# A minibinder for an ester cyclase from Chloroflexota

Target sequence: MSTEHNKAIARQFFMEQDRRHGPLAPEIVADDYVARIGSNPPMDRQGHSDFGTMFYQGFPDLHHTIEEVIAEGDTTVVRFTVRGRQSADFMGIPATGKPIDVQAIAIMRFHDGKVAQLTAQFDQLGMMQQLGVIPGPEAPSA

Starting binder: MSKKEKNIDLFNKYFLKELLGIYAAIKRRGGGKEDKEALKIIRKTILSTIDKMEDPEDAEEFKEELAEA

The two are predicted to dock like this:
């Protein structure tokens, strides 16, 4: 498949998560898909869909903004920003009403025109600081 | 538990491990007032997440880990 096709599918991957409020689109994601996101154990397609649904439950207006897409061979790298407001409970954190604005990077590997693997990191520390769970950097005392 | 519930429970466990690591690191450095306030917030989040756990034996293990930190 061409790199332009892979870039289009990579953008569609995140647009479909936003539209579906978490679940991955089976039309563009392989049956044997594996994702590795941060320090979590590996996820199959259903596992990543459940992970995503948990985020949209806490942040119903969650949105992915694609900042750049780079493609070579069967690989794409997507840099994106995740924004939303925590209006419901999320991972033991009661609703804070606070917004998040965090950057992430995903590396996707394609097989037969579908996304077969994903490795991603997102700014989890920044998210927790924005929600008030963890303090920001301490200023020097006088 | 359904597969979805098992997945969510697993993600919560990994979140707890991360929070416990941060809690222990802040406590070890023995910082001032701002660190003490941070520990209160993080501890509250840890306990709230433990309360939502499906497996009471896992919940007890995390409580013990928090107490030892």
């Amino acid at each position: 498949m061409s790199t332009e096709h892979n870039k289009a599918i990579a953008r569609q991957f995140f647009m479909e998560q936003d539209r579906r409020h978490g679940p991955l689109a089976p039309e563009i994601v392989a049956d044997d898909y594996v994702a590795r996101i941060g320090s979590n154990p590996p996820m199959d397609r259903q596992g990543h869909s459940d992970f995503g649904t948990m985020f949209y439950q806490g942040f119903p207006d969650l949105h992915h903004t694609i900042e750049e897409v780079i493609a070579e061979g069967d690989t794409t790298v997507v840099r994106f920003t995740v924004r939303g407001r925590q209006s419901a409970d999320f991972m033991g954190i009661p609703a804070t009403g606070k917004p998040i604005d965090v950057q992430a990077i995903a590396i996707m590997r394609f097989h037969d025109g579908k996304v077969a693997q994903l490795t991603a990191q997102f700014d989890q520390l920044g998210m927790m600081q924005q929600l008030g769970v963890i303090p920001g950097p301490e200023a020097p005392s006088a | 538990m359904s597969k979805k519930e098992k997945n969510i429970d697993l993600f919560n466990k990994y979140f707890l491990k991360e929070l416990l690591g941060i809690y222990a690191a802040i406590k070890r450095r023995g910082g001032g007032k701002e660190d003490k306030e941070a520990l209160k917030i993080i501890r509250k989040t840890i306990l709230s997440t433990i309360d939502k756990m499906e497996d009471p034996e896992d919940a007890e293990e995390f409580k013990e880990e928090l107490a030892e930190a």

All structures and binding effects here are computed, not measured, and may be mistaken.

## Helix contacts with the target's loops

With T45L, the binder is predicted to bind the target far less avidly. Thr45, on the binder's helix 2, rests against target Val133, but with leucine no reliable complex emerges. The site may be sensitive to side-chain shape, since leucine branches farther from the backbone. The starting design remains the running best.

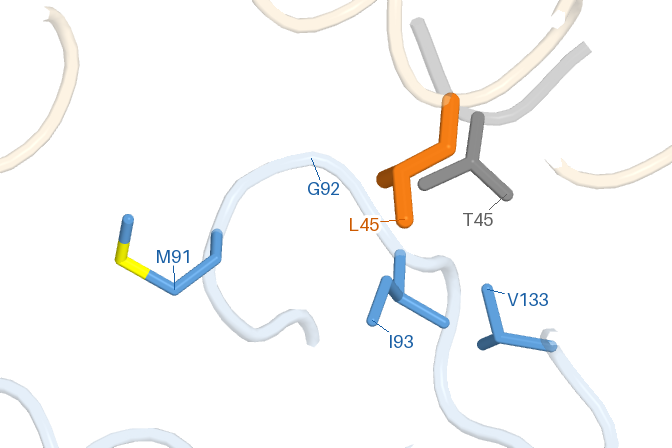
T45L near target Gly92, Ile93 and Val133, with the old side chain gray, the new one orange and target residues blue. Throughout, dashed lines are the polar contacts of just the one model drawn; the text follows the consensus of the predictions, so the two can differ.

The F15L/R29K variant binds, by prediction, much more weakly than the running best, and its placement is uncertain. Binder Phe15, on helix 1, lies against target Met91, Ile93 and Met128, while Arg29 has no steady partner. Losing the ring from that greasy patch is the likelier cause, though neither replacement is tested alone.

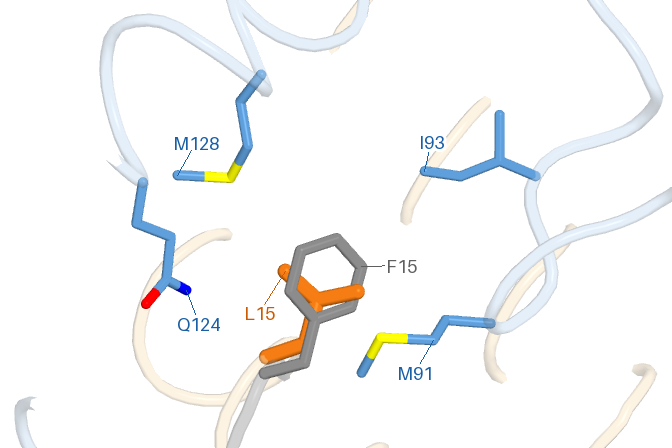
F15L with target Met91, Ile93, Gln124 and Met128.

Once N12G/E34R/S48A/D55N is introduced, binding is expected to fall sharply, and no dependable pose remains. In the running best, Asn12 grazes target Met54 and Met91, Glu34 sits near the like-charged target Glu138, Ser48 hydrogen-bonds to the backbone of target Gly92, and Asp55 has no lasting contact. Any relief of repulsion may be outweighed by losing the serine hydroxyl or putting flexible glycine in helix 1.

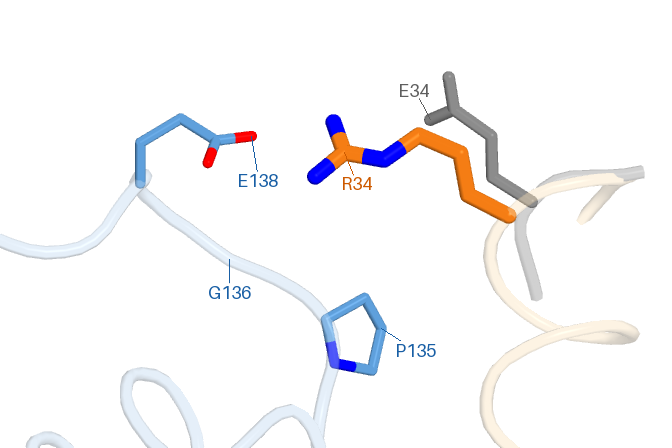
E34R with target Pro135, Gly136 and Glu138.

With D35K, modelled binding is far weaker, and the binder finds no settled position. Asp35, on helix 2, has no steady contact with the target, so the contacts do not explain this result.

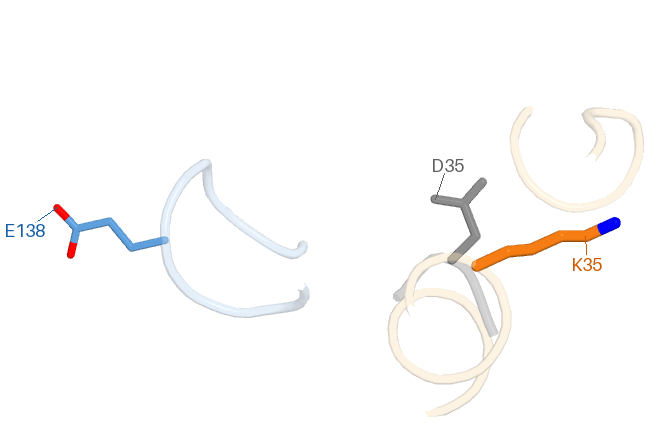
D35K with target Glu138.

## The aromatic face of helix 1 and its surroundings

The F11A variant is computed to bind less strongly than the running best, without a trustworthy pose. Binder Phe11 nestles against target Met43, Phe51 and Met54. Alanine probably leaves that hydrophobic surface uncovered.

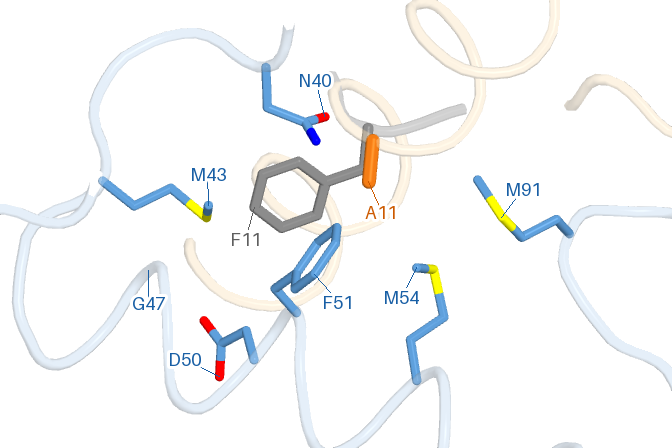
F11A with target Met43, Gly47, Phe51 and Met54.

With K4S/F15V in place, binding is expected to drop steeply, and the complex is again uncertain. Binder Lys4 lies along target Asp50, and serine lacks both its reach and its charge. Valine, like leucine earlier, may be too small to span target Met91, Ile93 and Met128 as Phe15 does.

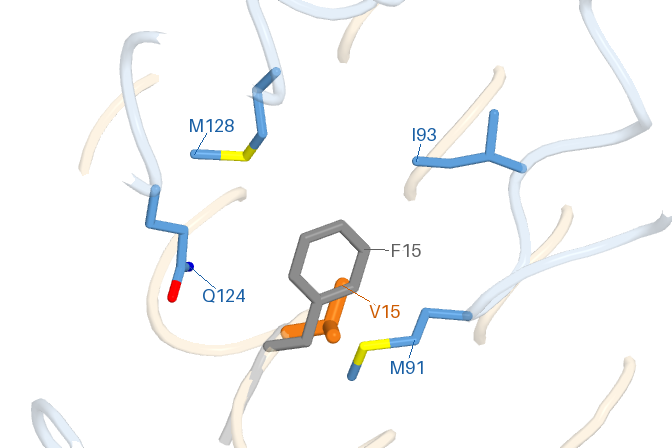
F15V, laid onto the earlier design's pose, with target Met91, Ile93 and Met128.

With Y14R/F15Y/E34Q/T45R, the binder is predicted to hold the target far less tightly, with no clear docking. The variant removes the Tyr14 ring from target Pro41, adds a hydroxyl at the nonpolar Phe15 site, neutralizes Glu34 and brings a charge toward target Val133. Polar groups on hydrophobic surfaces are a plausible cost, but no single replacement can be blamed.

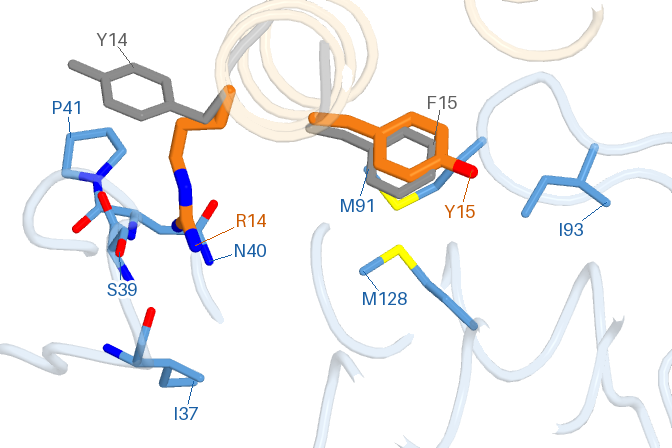
F15Y and Y14R, laid onto the earlier design's pose, with target Pro41, Met91, Ile93 and Met128.

## Polar contacts with the target's backbone

The K3H/N12Y/S48L/T49Y variant binds much more weakly in the prediction and cannot be placed reliably. Binder Lys3 and Asn12 only brush the target, whereas Ser48 and Thr49 hydrogen-bond to the backbone of target Gly92 and Met91, respectively. Bulkier residues may break those bonds and crowd the loop. The starting design is still the running best.

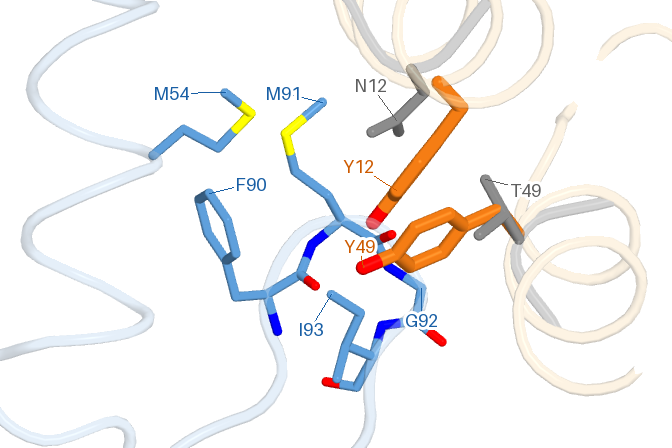
T49Y and N12Y, laid onto the earlier design's pose, with target Met54, Met91 and Gly92.

Once F11Y/T49N is introduced, binding is expected to rise greatly. Binder Tyr11 keeps the ring contacts with target Met43, Phe51 and Met54, and now also meets Gly47 and hydrogen-bonds to its backbone. Asn49 preserves the bond to the backbone of target Met91. Elsewhere, binder Lys3 reaches target Gln46, and Lys52 forms a salt bridge with target Asp89. The hydroxyl plausibly anchors the ring, although the credit belongs to the pair. This variant becomes the running best.

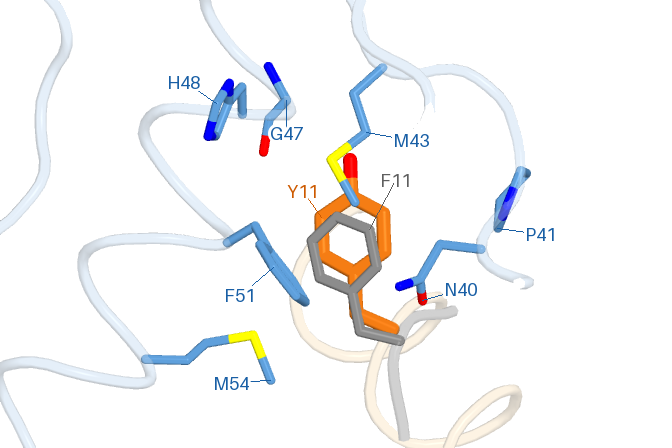
F11Y with target Met43, Gly47, Phe51 and Met54.

## Side chains facing target Gly47, Gln124 and Val133

With E18Y/T45I/E54K/E64R, the binder is predicted to bind more avidly. Position 18 trades a hydrogen bond to target Ser39 for ring contact with Gln124. Ile45 touches target Ile93 as well as Val133; unlike leucine, it keeps threonine's branch beside the backbone, which may suit this site. Binder positions 54 and 64 stay clear of the target. Ile42 shifts from target Ile134 to Val133, and the Ser48 hydrogen bond and Lys52 salt bridge disappear. Added hydrophobic contact presumably outweighs these losses, and all four replacements are carried forward.

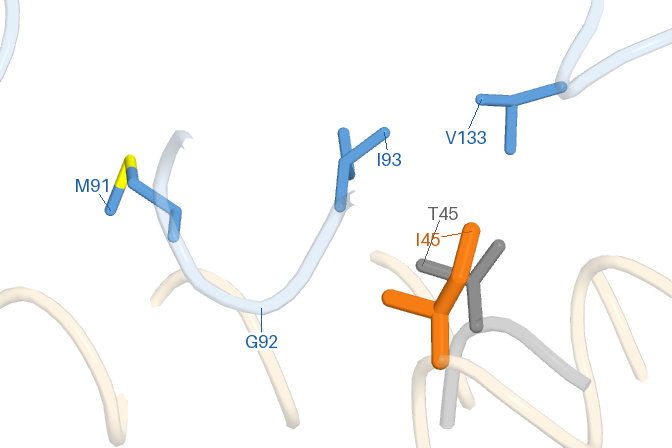
T45I with target Gly92, Ile93 and Val133.

The Y11L/Y18D variant is computed to bind far less strongly than the running best, and no credible pose survives. Leucine gives up the ring and hydroxyl that engage the target around Gly47, while aspartate removes the ring beside target Gln124. Either loss could matter.

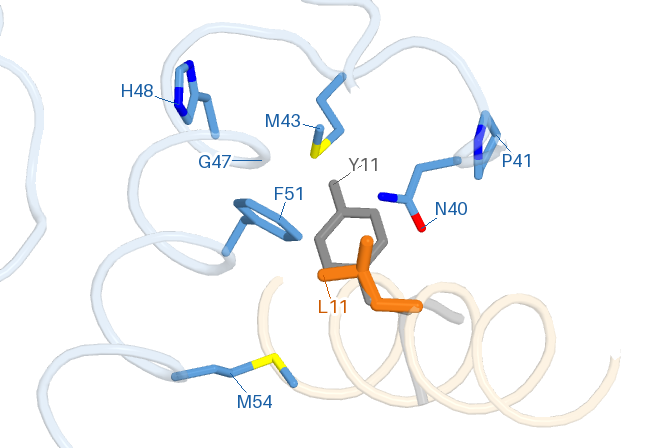
Y11L with target Met43, Gly47, Phe51 and Met54.

With Y11F/Y18F/I41T/I45V in place, binding is expected to decrease. Binder Phe11 keeps the same neighbours but cannot hydrogen-bond to target Gly47. Val45 retains target Ile93 and loses Val133, which Thr41 still touches. Phe18 extends to target Met128 and Ile134, and Ile42 regains Ile134, but these gains apparently do not compensate.

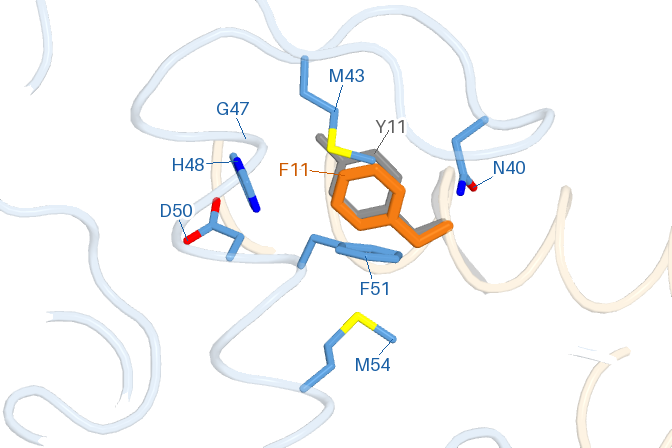
Y11F with target Gly47, His48, Phe51 and Met54.

With I41T alone, modelled binding is stronger. Ile41, on helix 2, leans on target Val133, whereas threonine only skims it. Reduced contact does not explain a gain, though a smaller, more polar residue may sit more comfortably at this edge. This variant becomes the running best, which suggests that I41T was not the liability in the preceding combination.

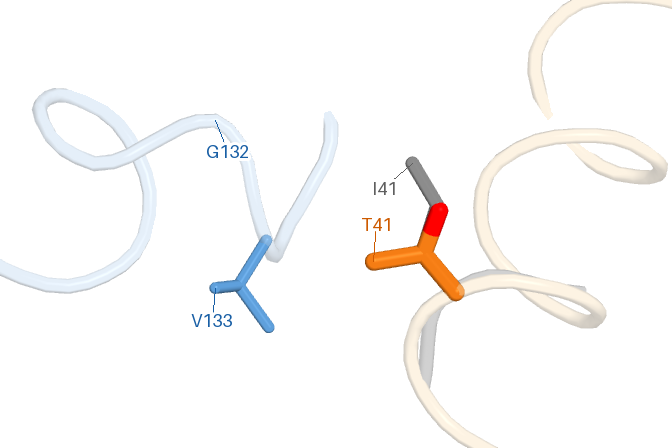
I41T with target Gly132 and Val133.

The Y11F/I45V variant is predicted to bind less strongly than the running best. The hydrogen bond to target Gly47 goes again, and Val45 touches only Ile93, where Ile45 also reaches Gly92 and Val133. Binder Thr41 closes in on Val133, while Glu34 leaves target Pro135. The result supports keeping the hydroxyl and the longer side chain, without separating their contributions.

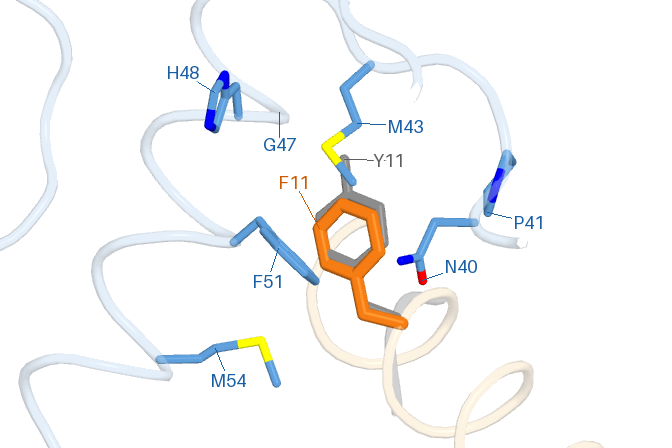
Y11F with target Met43, Gly47, His48 and Phe51.

## The rim of the interface

Once K3R/K4R/N12Q/Y18F is introduced, binding is expected to stay about level. Binder Arg3 keeps the salt bridge that Lys3 now makes with target Asp44 and adds contact with Gln46. Arg4 gains a salt bridge to target Asp50 and a hydrogen bond to Thr53. Gln12 bonds to the backbone of target Met91, and Phe18 reaches Met128 as well as Gln124. However, binder Asn49 loses its bond to Met91, Ile45 leaves Gly92, and Ile42 swaps Val133 for Ile134. Gains and losses seem to cancel, and the running best stands.

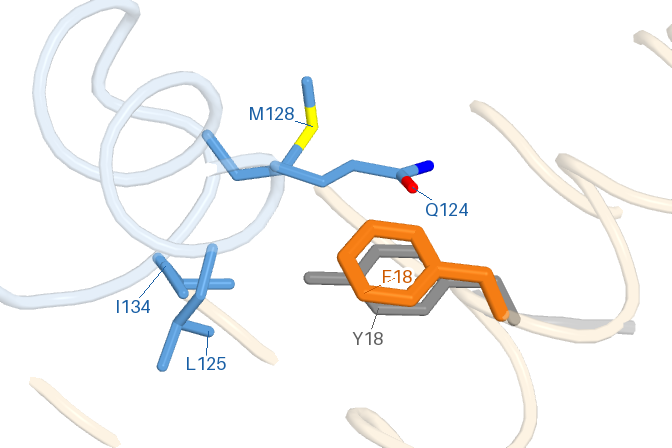
Y18F with target Gln124, Leu125, Met128 and Ile134.

With I8V/I22V/E34W/N49D, the binder is predicted to bind far less avidly. Binder Val8, Val22 and Trp34 keep their predecessors' partners, target Met54, Ile134 and Pro135, respectively. Asp49, however, loses the hydrogen bond and merely grazes target Met91 and Gly92. A charged aspartate cannot donate to a backbone carbonyl as threonine or asparagine can, making it a likely culprit, though the shorter valines and bulky tryptophan may contribute.

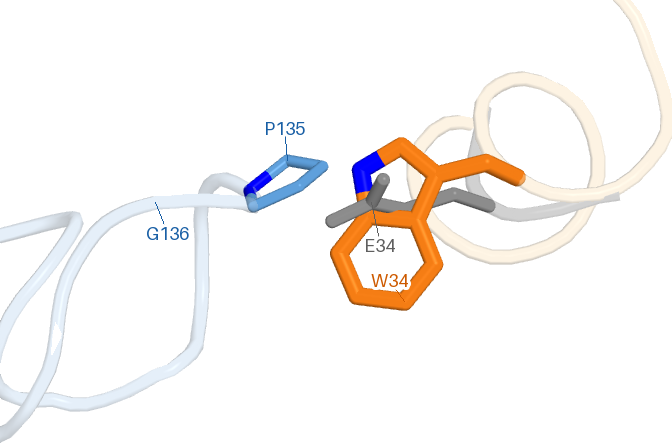
E34W with target Pro135 and Gly136.

## What this target wants from a binder

The overall best design carries F11Y/E18Y/I41T/T45I/T49N/E54K/E64R. It has a confidently modelled interface and is predicted to bind far more strongly than the starting design.

Final binder: MSKKEKNIDLYNKYFLKYLLGIYAAIKRRGGGKEDKEALKTIRKIILSNIDKMKDPEDAEEFKRELAEA

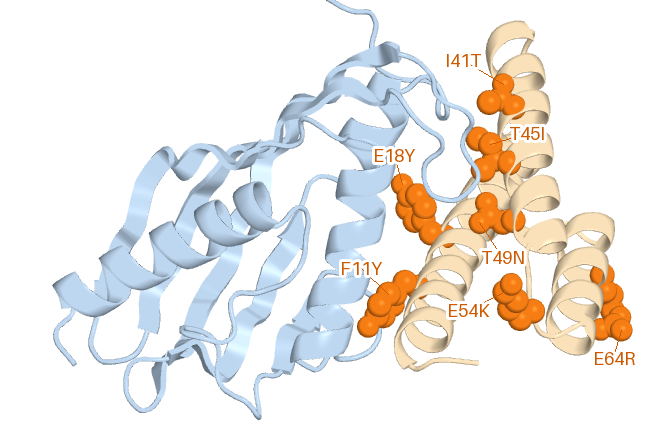
The final complex, with the target pale blue, the binder pale orange and side chains that differ from the start as orange spheres.

On helix 1, the predictions favor a row of aromatic residues. Tyr11 covers target Met43, Phe51 and Met54 while bonding to the Gly47 backbone, and Phe15 sits against Met91, Ile93 and Met128. Tyr14 meets target Pro41, and position 18 faces Gln124, where either tyrosine or phenylalanine appears acceptable.

On helix 2, they favor isoleucine at 45, against target Gly92, Ile93 and Val133, and a compact, neutral hydrogen-bond donor such as asparagine at 49, beside the Met91 backbone. Threonine is preferred to isoleucine at 41. At the rim, basic residues at binder positions 3 and 4 complement target Asp44 and Asp50, with no evident advantage for arginine.

The predictions argue against alanine at 11, leucine at 45 and lysine at 35, each tested alone. From combined replacements, they also caution against dropping the Tyr11 hydroxyl, replacing Phe15, putting valine or arginine at 45, and placing bulk or negative charge at 49.